# Nanobody design against a Luteipulveratus nucleotidyl transferase domain

The target is a polymerase nucleotidyl transferase domain-containing protein from Luteipulveratus, and the sequence used may be a single domain of it.

Target sequence: MKIEDRRLPGPLEGKLGRRIQDHRAEILGVAASYGITNLRVFGSVARGEETDASDIDFIARLPDGLGLIGLARVQQDLQRIVDAPVDLVPEGSLKRAIRTRVDHEALPI

The binder is a nanobody (VHH), numbered sequentially along its chain rather than by an antibody scheme.

Starting design: QVQLQESGGGLVQAGGSLRLSCAASGTISSNNIMGWYRQAPGKERELVAGINYKGYSYYADSVKSRFTISRDNAKNTVYLQMNSLKPEDTAVYYCAASDLSGDFREYWGQGTQVTVSS

Predicted complex (target, then binder):
Amino acid sequence: MKIEDRRLPGPLEGKLGRRIQDHRAEILGVAASYGITNLRVFGSVARGEETDASDIDFIARLPDGLGLIGLARVQQDLQRIVDAPVDLVPEGSLKRAIRTRVDHEALPI
Amino acid sequence: QVQLQESGGGLVQAGGSLRLSCAASGTISSNNIMGWYRQAPGKERELVAGINYKGYSYYADSVKSRFTISRDNAKNTVYLQMNSLKPEDTAVYYCAASDLSGDFREYWGQGTQVTVSS
């Protein structure tokens, strides 16, 4: 039996986490319209450590050719939905050490 | 308005290194993404690397093992360290910035030539 010692962030239970849950269908719909898959939240929202200054960190698989401008447009669309600053991080582009840390805490929505 | 100024391009032999810099003048919000594209003659402009304000960096697969992007937020400057350069890295390199505050804005530099001789 595999033991999962996963700290459940008071996860998605803060103000920002609740906004994500309240708008889940719309968030996933926008992501899908850009061809984005495997959307997950990480950072303070995933760890249950939100503050009033926190933003929302998403990580996902992006389609080829989206570019920095496309990434910025997706972030703006998501920011409009959740009414908070959003960072969207491409999962395949991170160097290994950073990706390992993010993958340990990331939660699917 | 934001203006982007690239520097550090030049001619280098294969296997060599160059470091590009891009300084943003004017006011840009802390909600920005900066990075580098490149365009070789007859080819479409392609993403090389990007970095968000928090320092999460992104790379094209072709350069991921050889290039490193970094930024100095106090100076609104991004850097591209290019190691183990190959002739196929020859291109005009453009700095780009996307400011997400208010109305979405995108900014481009004039470009800097990088030429890698075999």

The target's site includes a helical stretch from Leu68 to Gln79, the acidic residues Asp55, Asp57 and Asp87, a nonpolar area around Phe42, Val89 and Pro90, and an edge from Gly92 to Lys95. All structures and outcomes here are computed predictions, not measurements, and real binding may differ.

Each round changes the nanobody and compares the result with the reference, meaning the best design so far.

## The CDR2 face

Round 1 is Tyr58→Phe + Ser101→Gly, and the predicted call is better. In CDR2, Tyr58 lies against the target's Leu68, Leu71 and Pro90. Phenylalanine keeps these contacts and adds the target's Ser93. Position 101, in CDR3, has no lasting contact before or after, though the nearby Leu100 now reaches the target's Gln76.

A ring without a hydroxyl plausibly suits the greasy patch, but the two changes arrive together and neither can take the credit alone. Both enter the reference.

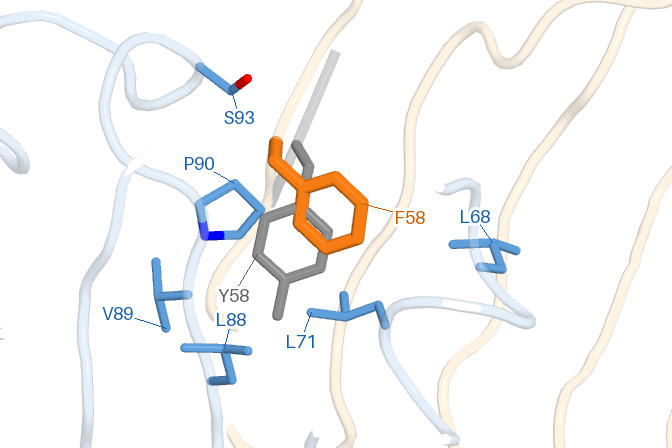
Tyr58→Phe near the target's Leu68, Leu71, Pro90 and Ser93, with the old side chain in gray, the new one in orange and target residues in blue. Throughout, dashed lines are the polar contacts of just the one model drawn; a bond that most other predictions lack is treated as absent in the text.

In round 2, the Ser57→Gly variant is predicted to recognize the target better. This CDR2 serine only grazes the target's Leu94, and glycine grazes Ser93 and Leu94. The neighboring binder residue Tyr56 gains a contact with the target's Ile98, while binder Leu100 loses the one with Gln76. Glycine allows more backbone conformations, which may help the aromatic residues on either side settle. Gly57 is carried forward.

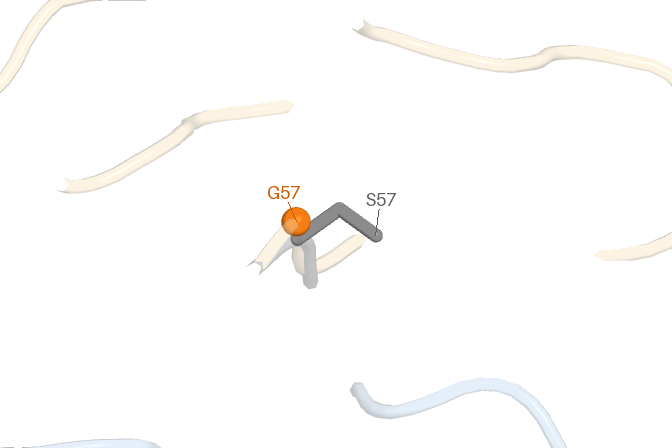
Ser57→Gly, with no target residue close enough to be drawn.

## CDR3 and CDR1 beside the helix

Round 3 tests Ser98→Asp, and binding-wise the variant is modelled as impaired. Ser98, in CDR3, sits just within reach of the target's Leu68, Ile69 and Ala72, whereas aspartate rests against Ala72 alone. A carboxylate gives up water to approach this nonpolar surface and finds no charged partner there, which probably explains the loss. Ser98 stays.

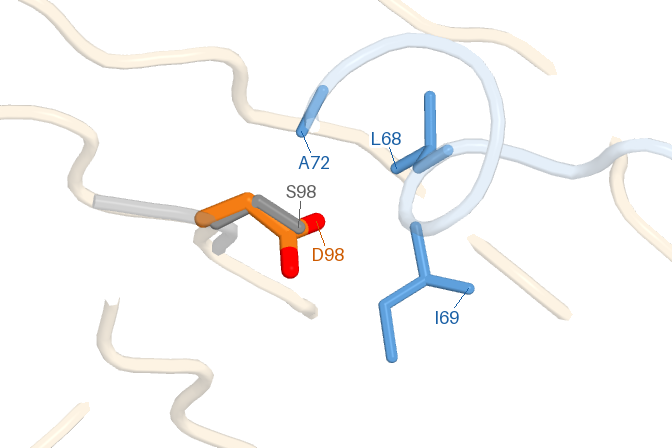
Ser98→Asp beside the target's Leu68, Ile69 and Ala72.

For Asn31→Ser in round 4, the computed result is about level with the reference. Asn31, in CDR1, hydrogen-bonds to the target's Gln79, and the shorter serine makes no persistent contact. The bond seems to be worth little, perhaps because water can replace it. The reference keeps Asn31.

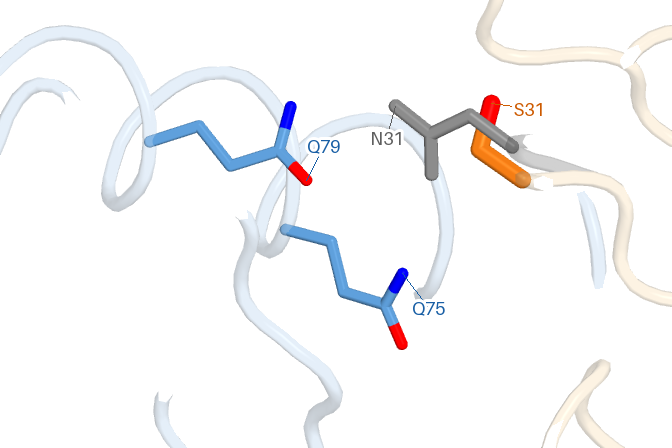
Asn31→Ser near the target's Gln75 and Gln79.

## The CDR2 aromatics and the end of CDR3

Round 5 is Phe58→Tyr + Glu106→Ile, and the predicted call is far worse. The restored tyrosine touches the same target residues as phenylalanine: Leu68, Leu71, Pro90 and Ser93. In CDR3, isoleucine meets the target's Ile69 just as glutamate does, so the contacts do not explain the drop.

Glu106 forms a salt bridge with the target's Arg73 in the starting model, though not in this reference. Losing that option could matter, as could the returning hydroxyl. Neither change is kept.

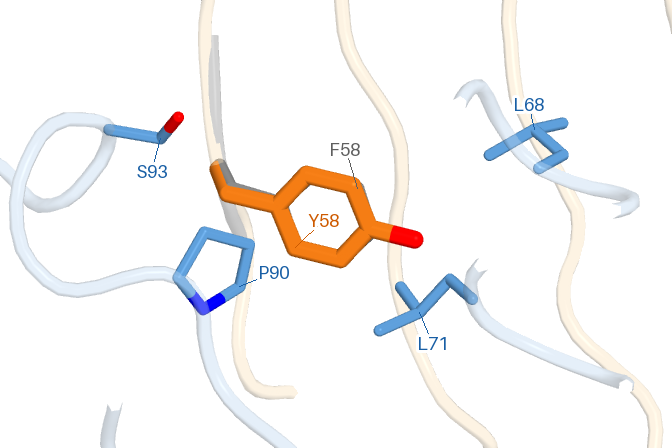
Phe58→Tyr among the target's Leu68, Leu71, Pro90 and Ser93.

In round 6, predicted recognition by the Tyr59→Ile variant is far poorer. Tyr59, in CDR2, lies along the target's Lys95 and makes a backbone-to-backbone hydrogen bond with its Ser93. Isoleucine holds neither contact.

The effects spread: binder Leu47, Tyr56 and Lys64 lose contact with the target's Leu68, Ile98 and Leu94, respectively, and Lys64 comes close to the like-charged target Arg99. New contacts from binder Ile33 and Asn52 do not compensate. Tyrosine appears to hold this edge in place, and it is retained.

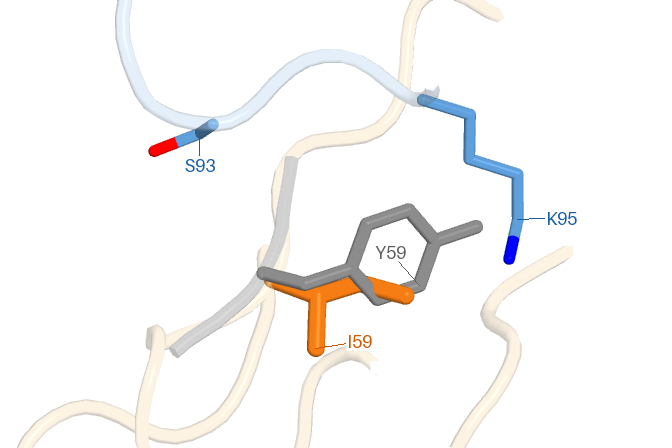
Tyr59→Ile beside the target's Ser93 and Lys95.

## The helix face and the acidic patch

Round 7 tests Leu100→Val, and modelled binding is essentially unchanged. Leu100, in CDR3, touches the target's Ala72 and Gln75, while valine touches Ala72 and Gln76. The target's Gln76 also picks up a hydrogen bond from the backbone of binder Gly102 and a contact from binder Phe104. The loop seems able to adjust to a smaller nonpolar residue. Leu100 remains.

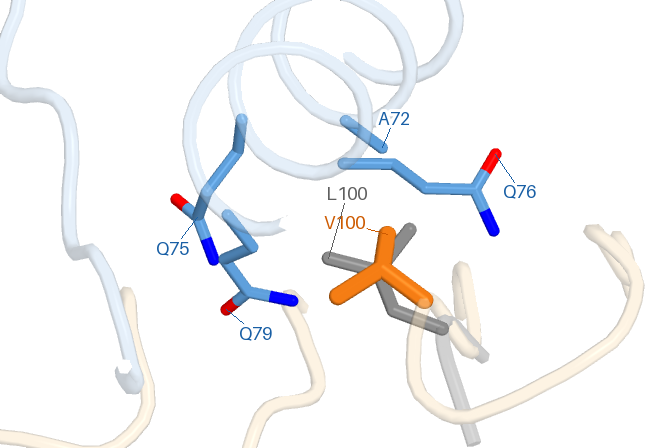
Leu100→Val near the target's Ala72, Gln75, Gln76 and Gln79.

For Ile33→Leu in round 8, the computed result is a gain over the reference. Ile33, in CDR1, contacts the target's Leu71 and Ala72, and leucine extends this to Leu68. Leucine is the same size but branches farther from the backbone, which likely fits this nonpolar face more fully.

Elsewhere, binder Leu47 shifts from the target's Leu68 to Gly67, and binder Asn52 and Leu100 meet the target's Asp87 and Gln76, respectively. Leu33 joins the reference.

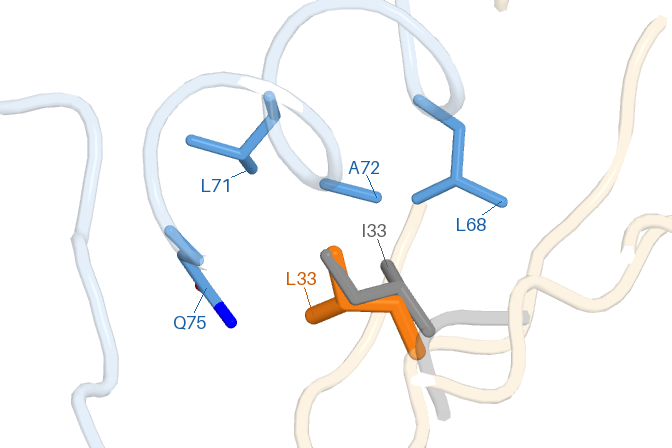
Ile33→Leu facing the target's Leu68, Leu71, Ala72 and Gln75.

Round 9 is Tyr53→Arg + Leu100→Val, and the predicted call is no real difference. Tyr53, in CDR2, has no stable partner, whereas arginine forms salt bridges with the target's Asp55 and Asp87. Val100 keeps leucine's contacts with the target's Ala72, Gln75 and Gln76 and adds a backbone hydrogen bond to Gln76. Binder Asn52 loses its contact with Asp87.

Since valine alone was neutral earlier, the salt bridges seem to add little, possibly because the cost of shedding water offsets them. The pair is not adopted.

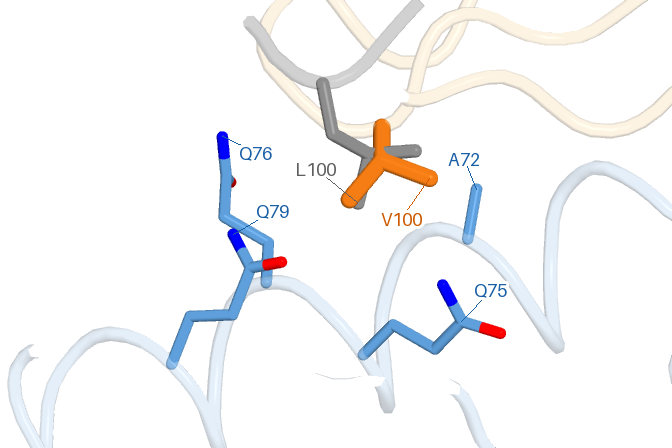
Leu100→Val alongside the target's Ala72, Gln75, Gln76 and Gln79.

In round 10, the Ser98→Leu variant is predicted to leave recognition intact. Leucine sits firmly against the target's Leu68, Ile69 and Ala72, which serine only skims. However, binder Leu100 and Phe104 lose the target's Gln76, and binder Glu106 loses Ile69. This spot apparently accepts a nonpolar group more readily than the charge of round 3, but the bulk may displace other CDR3 contacts. Ser98 stays.

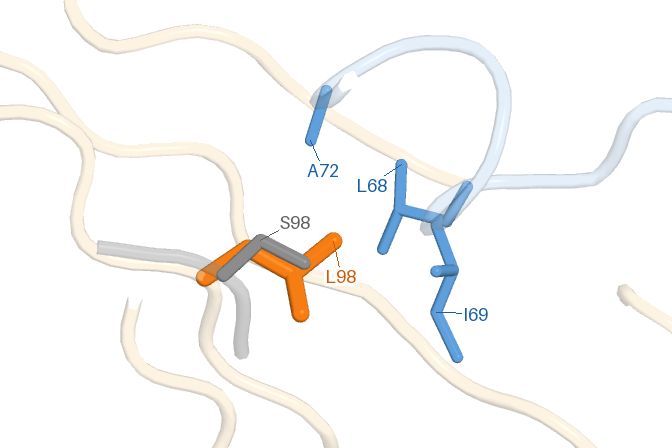
Ser98→Leu beside the target's Leu68, Ile69 and Ala72.

## Around the target's Leu68 and Leu71

Round 11 tests Leu33→Thr + Glu106→Val, and modelled binding is severely impaired. Threonine keeps the target's Leu68 but loses Leu71 and Ala72. Valine still touches the target's Ile69 but cannot make the salt bridge to Arg73 that Glu106 has in this reference. Both the reduced nonpolar coverage and the lost charge pair are plausible causes, and this round cannot separate them. Both changes are dropped.

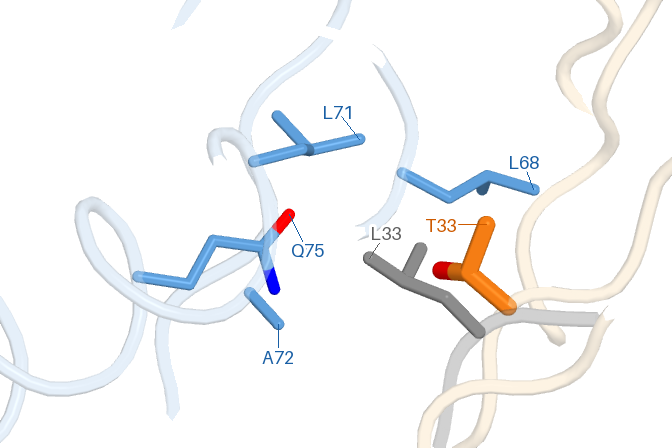
Leu33→Thr facing the target's Leu68, Leu71, Ala72 and Gln75.

For Leu33→Val + Gly35→Val in round 12, the computed result is a large loss relative to the reference. The variant cannot be placed reliably on the target, so its contacts are unknown. In the reference, Leu33 covers the target's Leu68, Leu71 and Ala72, and Gly35, also in CDR1, just brushes Leu68. Shortening one side chain while adding bulk at the other may spoil the fit around Leu68. The reference stands.

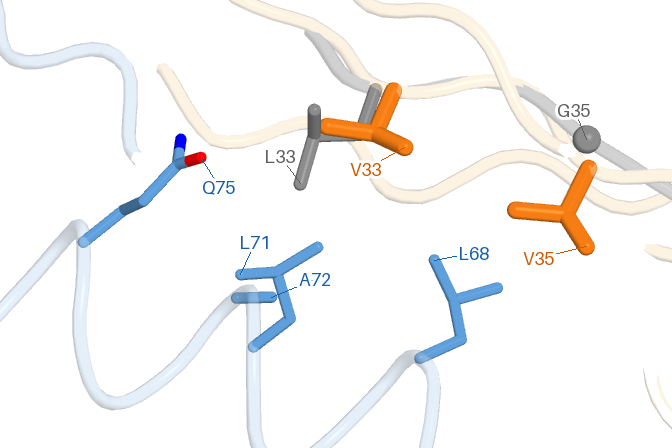
Leu33→Val + Gly35→Val, with the target's Leu68, Leu71, Ala72 and Gln75.

Round 13 is Leu33→Asp, and the predicted call is far worse. Aspartate gives up the nonpolar contacts with the target's Leu68, Leu71 and Ala72 for a hydrogen bond to Gln75, and it sits near the like-charged target Asp87. Binder Tyr53 gains contacts with the target's Asp55 and Asp87, while binder Lys64 and Leu100 lose ties to Lys95 and Gln76, respectively. This single change shows that position 33 matters, probably through both lost packing and repulsion. Leu33 is retained.

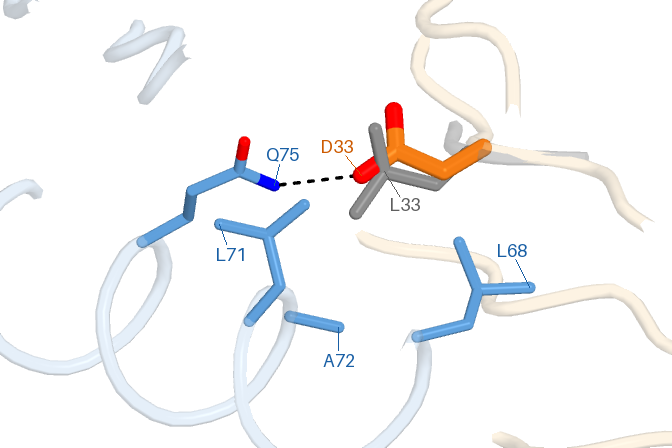
Leu33→Asp facing the target's Leu68, Leu71, Ala72 and Gln75.

In round 14, predicted recognition by the Phe58→Tyr + Gly102→Met variant is poorer. Tyrosine again matches phenylalanine's contacts with the target's Leu68, Leu71, Pro90 and Ser93. Gly102, in CDR3, lightly touches the target's Gln76, and methionine finds no regular partner. The contacts offer little explanation. Rounds 1, 5 and 14 are all consistent with a preference for Phe58, but none tests it alone. Neither change is kept.

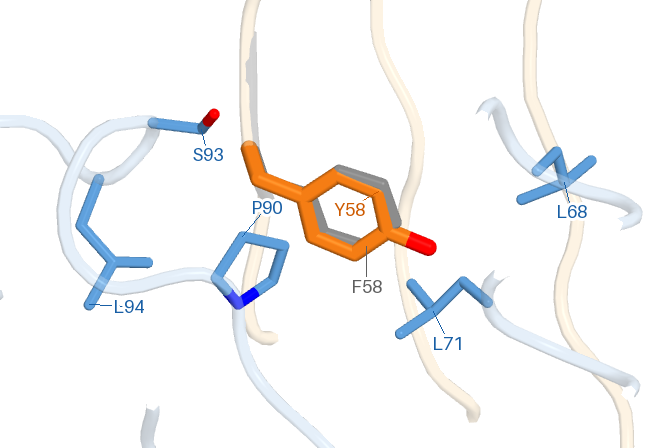
Phe58→Tyr near the target's Leu68, Leu71, Pro90, Ser93 and Leu94.

Round 15 tests Gly50→Leu, and modelled binding is strongly impaired. Gly50, in CDR2, is only just in touch with the target's Leu68, and leucine makes a full contact. Yet binder Tyr59 loses its backbone-to-backbone bond with the target's Ser93, and binder Lys64 no longer rests against Leu94 and Lys95. The new side chain probably acts as a wedge, lifting the nanobody off that edge. Gly50 stays.

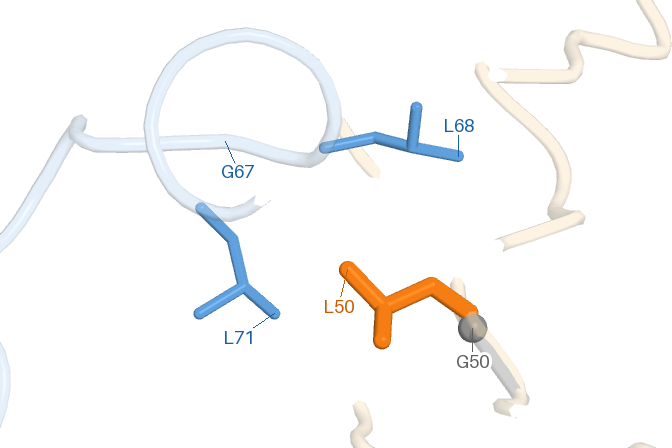
Gly50→Leu beside the target's Gly67, Leu68 and Leu71.

For Leu33→Arg + Leu100→Val in round 16, the computed result is a loss relative to the reference. Arginine keeps the target's Leu68 and Leu71 but not Ala72. It also forms a salt bridge with Asp87 and hydrogen bonds to Gln75 and the Leu88 backbone. Val100 keeps the target's Ala72 and trades Gln75 and Gln76 for a backbone hydrogen bond to Gln79.

Binder Lys54 loses its packing with the target's Asp57, as does binder Lys64 with Leu94 and Lys95. Valine was tolerated in earlier rounds, so arginine is the likelier cause, perhaps because its polar bonds do not repay burying a charge. The pair is discarded.

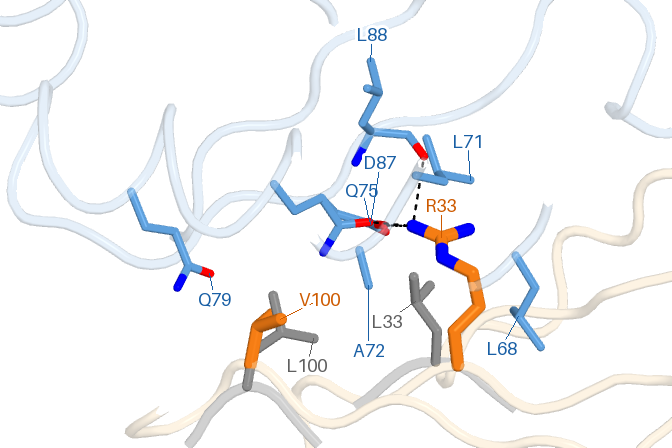
Leu33→Arg + Leu100→Val, with the target's Leu68, Leu71, Ala72, Gln75, Gln79, Asp87 and Leu88.

## The Ser93 to Lys95 edge

Round 17 is Tyr59→Phe, and the predicted call is worse. Phenylalanine still lies along the target's Lys95, and its backbone still bonds to Ser93, though no longer backbone to backbone. Binder Thr68 loses its hydrogen bond to the target's Lys95, and binder Lys64 and Lys54 lose packing with Lys95 and Asp57, respectively. Binder Tyr37 gains a bond to the target's Ile69 backbone.

The drop is smaller than with isoleucine, suggesting that the ring does part of the work and the hydroxyl also contributes. Tyr59 is kept.

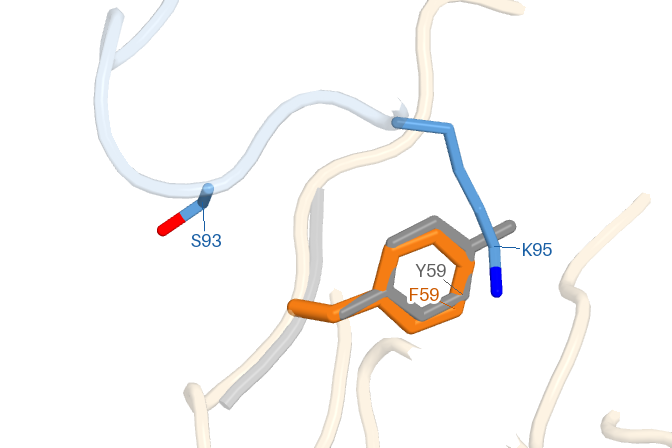
Tyr59→Phe beside the target's Ser93 and Lys95.

## What the target wants from a binder

The best design is the round 8 reference, carrying Ile33→Leu + Ser57→Gly + Tyr58→Phe + Ser101→Gly. It is predicted to bind far better than the starting design, with a confidently modelled interface.

Final design: QVQLQESGGGLVQAGGSLRLSCAASGTISSNNLMGWYRQAPGKERELVAGINYKGYGFYADSVKSRFTISRDNAKNTVYLQMNSLKPEDTAVYYCAASDLGGDFREYWGQGTQVTVSS

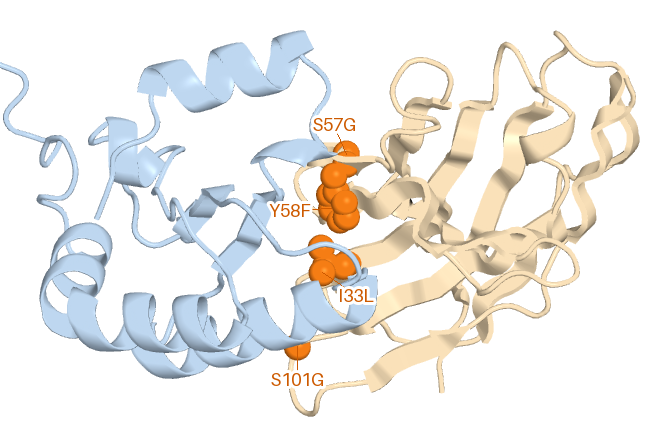
The final complex, with the target in pale blue, the binder in pale orange and side chains that differ from the start as orange spheres.

The predictions favor close nonpolar coverage of the target's Leu68, Leu71 and Ala72. Leucine is the best residue tried at binder position 33, and phenylalanine appears to suit position 58. They also favor glycine at 50 and 57, and a full tyrosine at 59 against the target's Ser93 to Lys95 edge. Binder Glu106, opposite the target's Arg73, is prudent to keep, although it is never changed alone.

Binder Tyr37, Lys54, Tyr56, Lys64 and Phe104 also line the modelled interface but are untested. Serine at 31, leucine at 98 and valine at 100 are tolerated without gain. The predictions argue against acidic side chains at 33 or 98, bulk at 50, and trading the nonpolar fit at 33 for polar bonds.